One lysine stands out on this target, a bacterial CRM domain-containing protein: it sits on a helix, facing a cluster of acidic side chains from a 92-residue minibinder. The site also takes in another helix, a strand and nearby loops. All structures and binding effects here are computer predictions, not measurements.

Target sequence: MATEKKVHKYSEVLTSEQKAKLKGLAHHLKPVVQVGSQGFSETVGKEIALALEKHELIKIQLPGNSDADAKKSQEKELNDILPVHSHLVGRIGRSVILYFEKEPGDAKITLKSL

Starting binder: EIEEFLEQLSEGAQITFYIYKDSLEEEFRELKEKGEFSDEIVFEILKDYLEDLQEFMEEYAEGGEISYEDYERVEEIFKEVMEEIYRRLELQ

Predicted structure:
């Protein structure tokens, strides 16, 4: 009788430890998408989704904003356009780190392996 | 001194501190190469990094992974490190 994995339970929220380790893995990545002053257009959202599917862990560059309210608004807008099972790992300066959780059989980076 | 304190933190907190430090230094170097290393731009970047670190370390403290006393100490140390990076690169 073959053993099959029926359902992978995806994380809804990353732990602080998981975020720290993903930041470590992403630290030397170059941004794959640069978001302009026009923000998160449909085209930008598609670029992000494709990059996440391909790379699972990516860095993107946001426009420079010093206003804390603007930063929170950007993060909220970003979260609204992310694919299912994607996470905003954290912000480091003008960069944001994103992670897409694939099923273990397809994943290059799994939360279990962290 | 600083190393001794940082070694007492959880592994995740240590990793995060050094990532923020390295990232800040890289951004300042890039600004200097572009001729954009001005007090106005530098101040805004320092503010961004401090806010990012504070938010992350607060999550750690709320989760019990570091004490609130240690969180305050990390923040003080990071400010000192930020000033040290700025002074070193300003002189170059």
């Amino acid at each position: 009788m073959a053993t099959e994995k029926k359902v992978h339970k995806y994380s809804e929220v990353l732990t602080s430890e998981q975020k720290a380790k993903l930041k470590g893995l992403a630290h030397h990545l170059k941004p794959v998408v640069q978001v302009g002053s026009q923000g998160f257009s449909e085209t930008v959202g598609k670029e992000i989704a494709l990059a996440l599917e391909k790379h699972e862990l990516i860095k993107i560059q946001l426009p420079g904003n010093s206003d804390a309210d603007a930063k929170k608004s950007q993060e909220k807008e970003l979260n609204d356009i992310l694919p299912v099972h994607s996470h905003l790992v954290g912000r480091i300066g003008r960069s944001v780190i994103l992670y897409f959780e694939k099923e273990p059989g397809d994943a290059k980076i799994t939360l279990k392996s962290l | 001194e600083i190393e001794e304190f940082l070694e007492q933190l959880s592994e995740g907190a240590q990793i995060t501190f050094y990532i923020y430090k390295d990232s800040l230094e890289e951004e300042f170097r890039e600004l200097k190469e572009k001729g954009e290393f001005s007090d106005e731009i530098v101040f805004e970047i320092l503010k961004d990094y401090l806010e990012d670190l504070q938010e992350f370390m607060e999550e750690y403290a709320e989760g019990g992974e570091i004490s609130y006393e240690d969180y305050e100490r990390v923040e003080e140390i990071f400010k000192e490190v930020m000033e040290e990076i700025y002074r070193r690169l300003e002189l170059q």

That lysine is target K71, and it forms salt bridges with D48, E51 and D52 on the binder's helix 3. Further along, binder F56, E59 and Y60 meet the target helix carrying S16, K19 and K23. From helix 2, binder I19 rests on target K23 and H27, while Y20 reaches the target strand at R91 and I92. Each mutant is built on the template, meaning the best design so far, initially this starting binder.

S23A with E27D leaves the binder's predicted hold on the target about as it was. Both positions lie on helix 2. Alanine 23 grazes target H27 and I92 just as serine did, while the shorter aspartate at 27 loses a faint touch on target G93 and R94. Such marginal contacts seem to matter little.

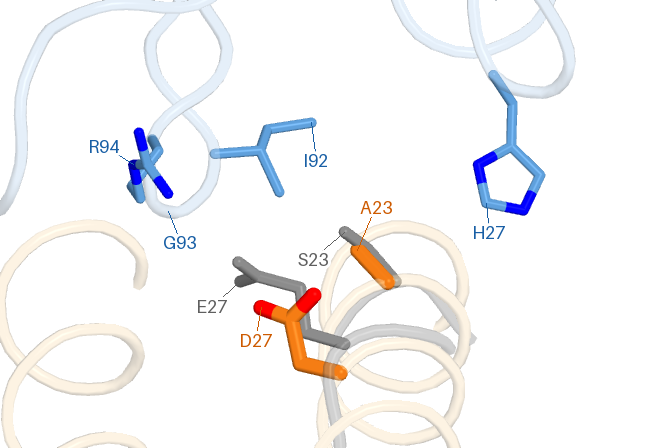
Binder S23A and E27D near target H27, I92, G93 and R94, with old side chains gray, new ones orange and target residues blue. In every panel, a dashed line is a polar contact in that particular model; only those that persist from model to model count as bonds in the text.

The likely effect of I41T with F56M, both on helix 3, is that binding gets neither stronger nor weaker. Position 41 makes no lasting target contact either way. F56 lies against target K19 and K23, whereas methionine only brushes K23. This template apparently tolerates a flexible hydrophobic chain in place of the ring.

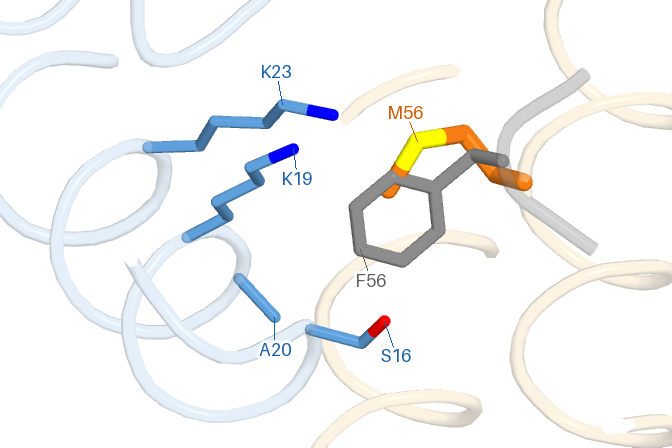
Binder F56M with target S16, K19, A20 and K23.

For D48Q with E55Q, the predicted binding verdict is steady. These helix 3 replacements remove salt bridges to target K71 and K72, respectively. Q48 makes a backbone hydrogen bond with K71, and Q55 grazes target E75. Neither charge looks essential, perhaps because binder E51 and D52 remain beside K71.

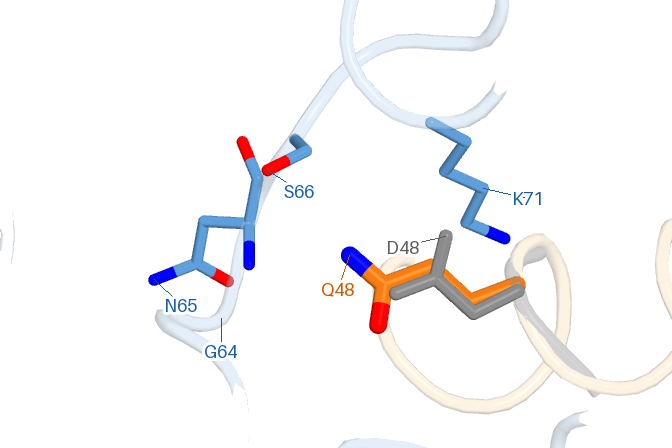
Binder D48Q with target G64, N65, S66 and K71.

I15K with E55Q is expected to weaken the complex greatly. No reliable bound arrangement emerges, so the new contacts are unknown. Since E55Q was just tolerated, suspicion falls on position 15 of helix 2, where isoleucine lightly touches target A20. Lysine may fit poorly by that small nonpolar residue, on a target helix already rich in lysines.

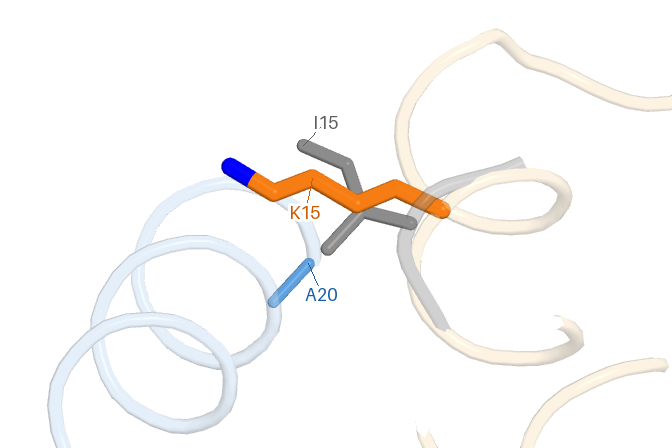
Binder I15K with target A20.

The short version for G12E with E44Q is worse predicted binding. On helix 2, G12 only skims target A20; glutamate presses against both A20 and E17, bringing like charges together. On helix 3, Q44 loses the hydrogen bond and close fit that E44 had with target S66. Binder D48 also loses its bridge to target K71. Either replacement could be responsible.

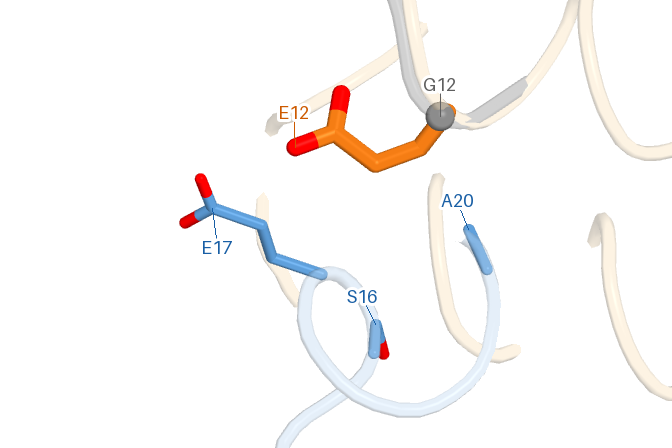
Binder G12E with target S16, E17 and A20.

D48L with E59D loosens the predicted hold relative to the template. Leucine cannot pair with the charge of target K71 and hardly contacts it. Aspartate 59, also on helix 3, gives up the salt bridge to target K19 and merely grazes S16. Given that glutamine was tolerated at 48, losing polarity there may contribute, but the effects are not separated.

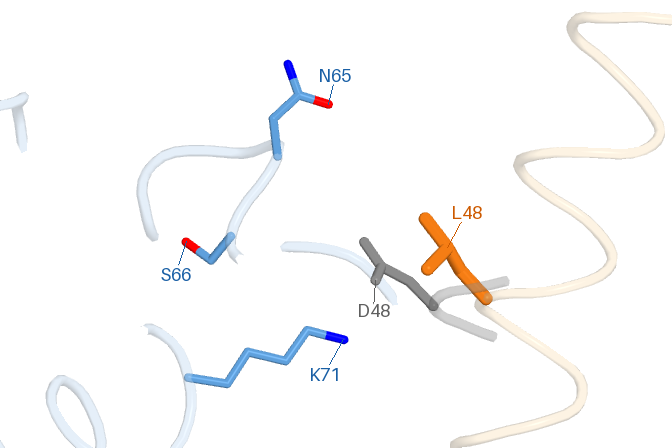
Binder D48L with target N65, S66 and K71.

With E27Q and D48Q, binding is expected to get neither stronger nor weaker. Q27 loses the slight contact with target G93 and R94, and Q48 only brushes target N65 and K71. Again, a neutral polar side chain seems sufficient at 48, even without a hydrogen bond.

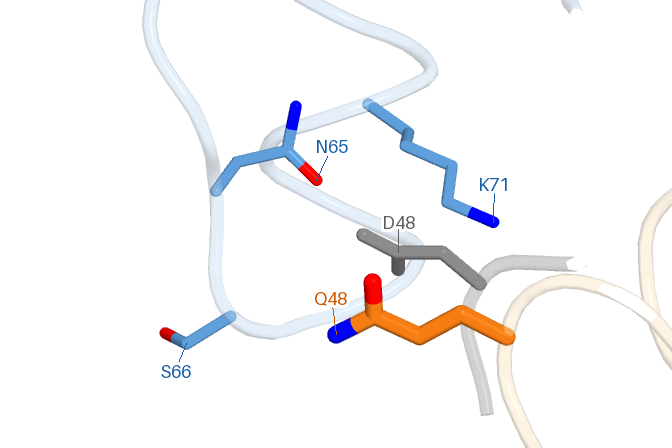
Binder D48Q with target N65, S66 and K71.

The computed verdict on E44D with E55W is that binding worsens. Aspartate 44 keeps the charge but no longer reaches target S66. Tryptophan 55 trades the salt bridge with target K72 for a glancing contact with K19. As that bridge was dispensable earlier, the lost S66 contact or the bulky ring is the more plausible cause.

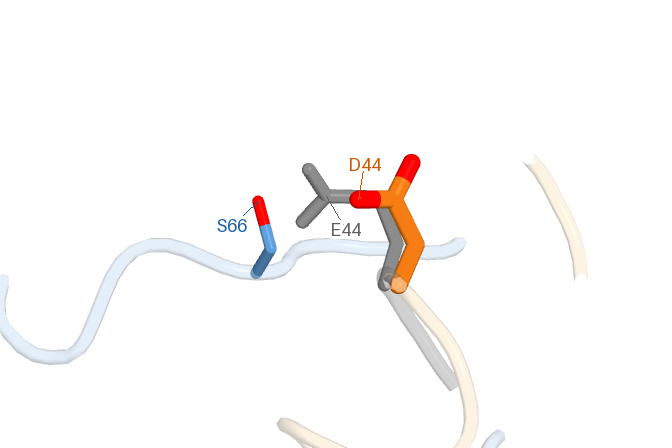
Binder E44D with target S66.

Note that D52L with E55W is expected to weaken the complex severely. The replacements remove acids that paired with target K71 and K72, and the binder can no longer be placed with confidence. The previous mutant still docked with W55, which suggests that leucine at 52, offering nothing to the lysine's charge, adds substantial harm.

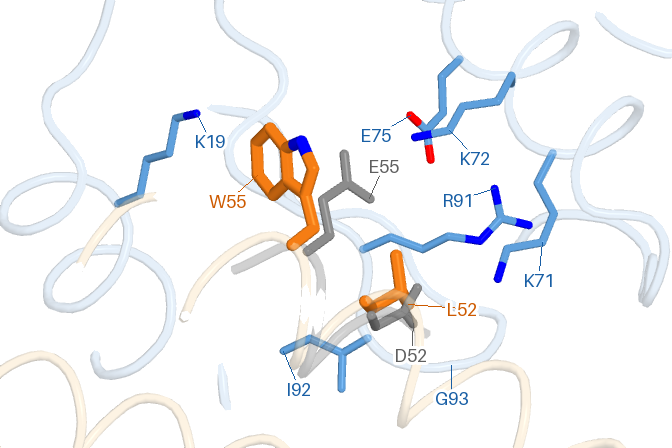
Binder D52L and E55W, laid onto the earlier design's pose, with target K19, K71, K72, E75, R91, I92 and G93.

In short, Y49N with E55N is predicted to worsen binding. Y49, on helix 3, covers target I92 and G93. Asparagine still meets I92 and hydrogen bonds to the G93 backbone, while N55 has no lasting contact. Binder S23 and E27 engage target I92, G93 and R94 more closely, but binder E59 loses its bridge to target K19. The new contacts may not make up for the missing aromatic surface and charge pairs.

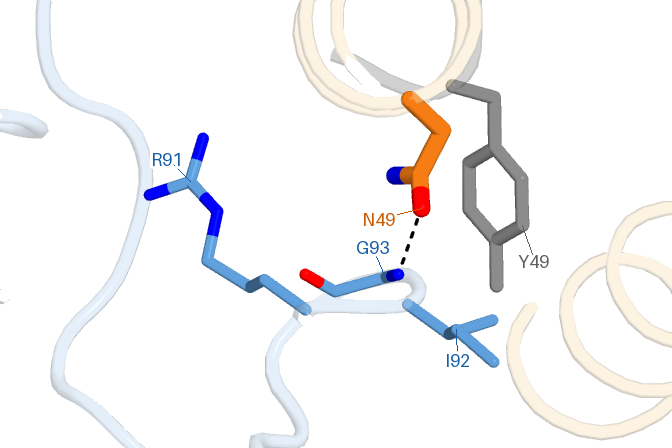
Binder Y49N with target R91, I92 and G93.

T16H with Y20R leaves the modelled hold far looser, with no dependable bound structure. On helix 2, T16 lightly touches target A20 and K23, while Y20 lies on target I92 and hydrogen bonds to the R91 backbone. Arginine would replace that ring with positive charge amid basic target residues, and histidine may crowd position 16. Either could disrupt docking.

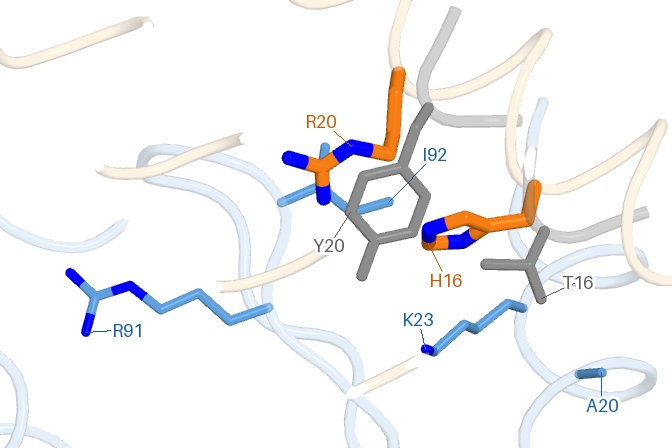
Binder Y20R and T16H with target A20, K23, R91 and I92.

The predicted effect of Y60I with G63E is that binding gets much stronger, and this mutant becomes the template. On helix 3, I60 gives up the tyrosine's hydrogen bond to the backbone of target S16 and only grazes that residue. E63, where glycine made no lasting contact, lies against target T15 and S16 and hydrogen bonds to both the backbone and side chain of S16. A carboxylate suits the exposed backbone amides at the start of a helix, so it may act as a cap. Binder F56 also gains contact with target S16, and binder E11 bridges to target K21, although it nears the like charge of E17. The gain belongs to the pair of replacements.

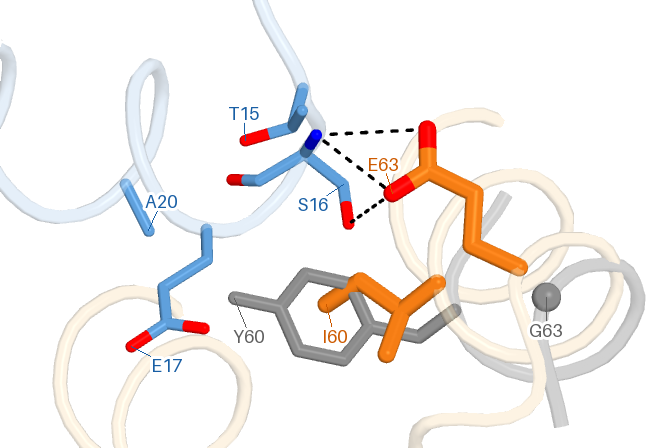
Binder G63E and Y60I with target T15, S16, E17 and A20.

For E11Q with E59H, predicted binding is much worse than the new template's. Q11, on helix 2, loses the bridge to target K21 along with the repulsion from E17. H59 loses the bridge to target K19 and just skims S16. Binder Y20 gains a hydrogen bond to target K23, but binder F56 leaves target K19 and K23, and binder E63 loses its bond to the S16 backbone. Removing both acids may unsettle this whole edge.

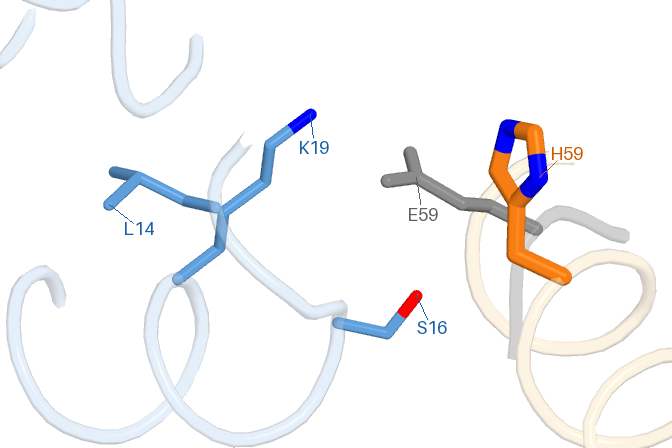
Binder E59H with target L14, S16 and K19.

S23D with F56M is expected to weaken the complex greatly. D23 settles against target I92. M56 keeps the ring's contacts with target S16, K19 and A20 but loses K23. Binder Y20 bonds to target K23, and binder E59 lies less closely on target K19. These modest shifts do not explain so large a drop, though F56M, tolerated earlier, may matter more in this template.

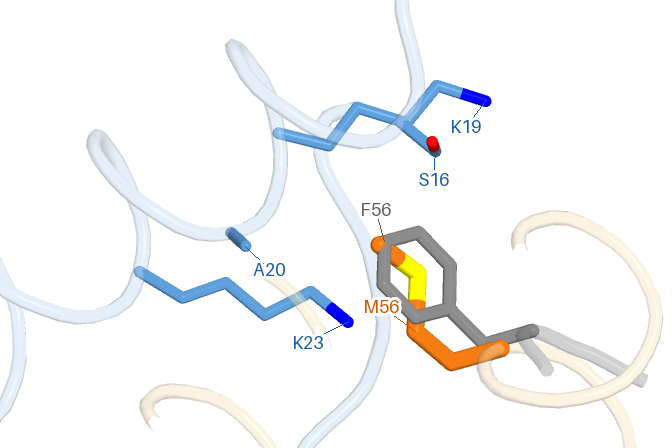
Binder F56M with target S16, K19, A20 and K23.

The short version for G12S with Y49W is much worse predicted binding. S12 brushes target E17 and A20, and W49 covers target I92 as well as G93, which the tyrosine already touched. Elsewhere, binder E11 parts from target E17 and K21, and binder F56 from target S16. Extra bulk at either position may displace the binder.

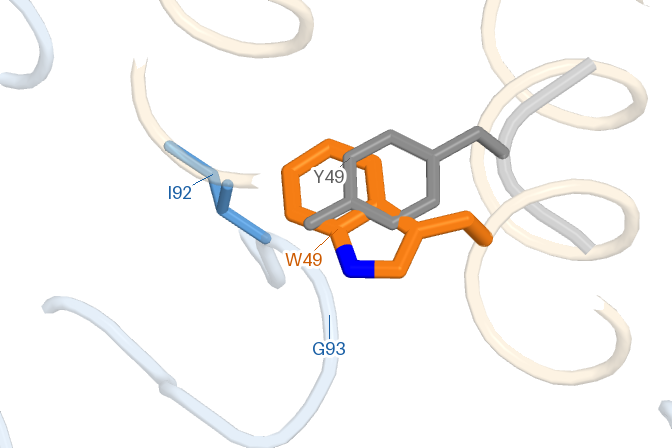
Binder Y49W with target I92 and G93.

I19V with S23D leaves the predicted hold about where the template has it. On helix 2, the smaller valine keeps target H27 but loses K23 and G24, while D23 again meets target I92. Binder Y20 bonds to target K23 as binder F56 leaves it. That S23D is tolerated here points toward F56M in the earlier drop, unless valine is compensating.

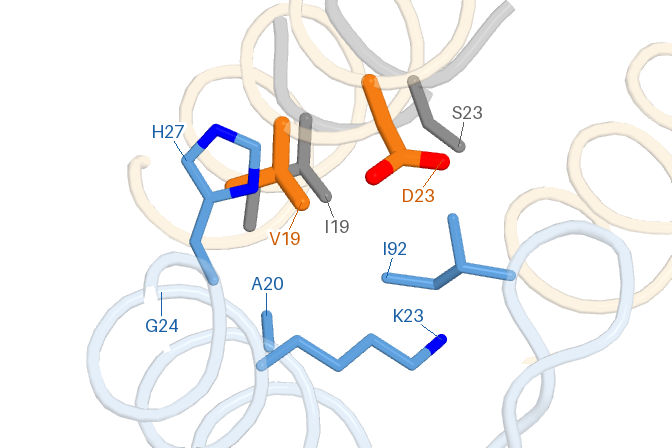
Binder I19V and S23D with target A20, K23, G24, H27 and I92.

With D48Y and D52T, binding is expected to get much weaker. Both salt bridges to target K71 disappear. Y48 instead lies against target G64, G93 and R94 and hydrogen bonds to the N65 backbone, while T52 keeps contact with target R91. Binder Y20 bonds to target K23, but binder F56 loses target K19 and K23, and binder E59 loosens on K19. The added surface apparently cannot replace the charge pairing.

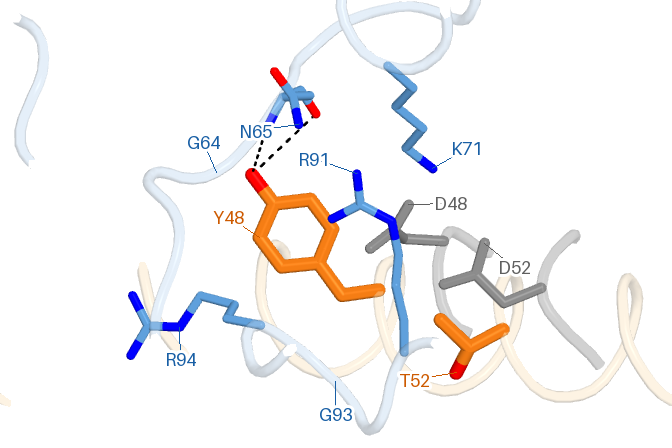
Binder D48Y and D52T with target G64, N65, K71, R91, G93 and R94.

The predicted verdict on I19V with E59D is improved binding, and both replacements are kept. V19 rests on target H27 and I92 instead of K23, G24 and H27. D59 gives up the bridge to target K19 and only grazes S16. Binder Y20 bonds to target K23, binder I60 meets target E17, and binder E11 escapes the repulsion from E17, although binder F56 leaves target K19 and K23. Neither replacement brought a gain with its earlier partner, so the benefit may come from the binder reseating in this combination.

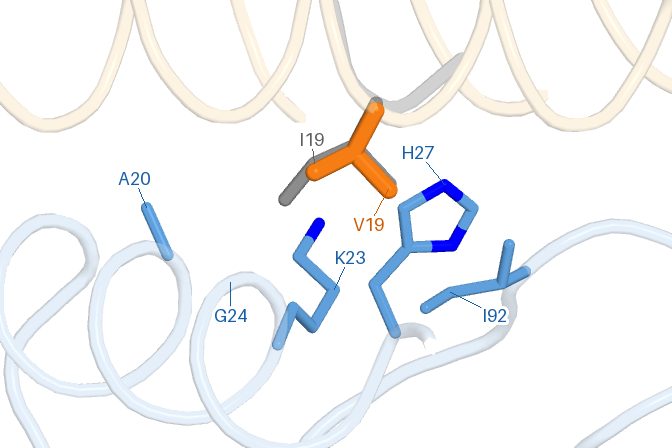
Binder I19V with target A20, K23, G24, H27 and I92.

This mutant is the best overall. It carries I19V, E59D, Y60I and G63E, has a confidently modelled interface, and is predicted to bind far better than the starting design.

Final binder: EIEEFLEQLSEGAQITFYVYKDSLEEEFRELKEKGEFSDEIVFEILKDYLEDLQEFMEDIAEEGEISYEDYERVEEIFKEVMEEIYRRLELQ

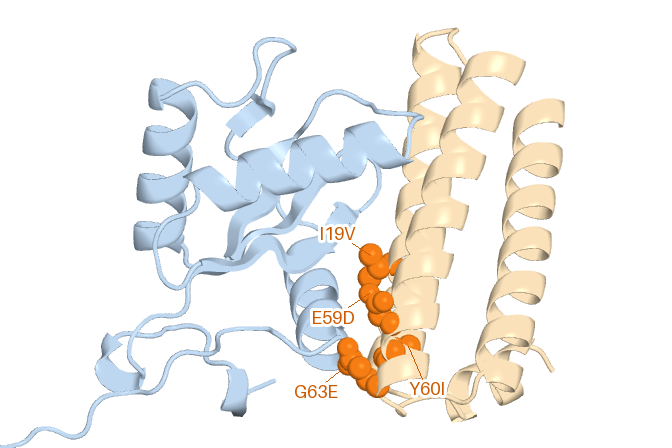
The final complex, with the target pale blue, the binder pale orange and side chains that differ from the start as orange spheres.

The predictions favor a binder that meets this basic surface with well-placed acids. Binder D48, E51 and D52 surround target K71, with glutamine tolerated at 48, while binder E11 pairs with target K21 and binder E27 with target R94. At the start of the target helix, they favor E63 bonding to target S16, accompanied by I60. The bridges from binder positions 55 and 59 appear dispensable.

Between these polar contacts, the favored side chains are tyrosines at binder 20 and 49 against target I92 and G93, phenylalanine at 56 against target S16 and A20, and a small branched hydrophobe at 19 against target H27. Glycine at binder 12 and glutamate at 44 are worth keeping. Because the replacements came in pairs, the cautions are tentative: avoid positive charge at binder 15 or 20, greasy or bulky side chains in place of the acids facing target K71, and tryptophan at binder 49 or 55.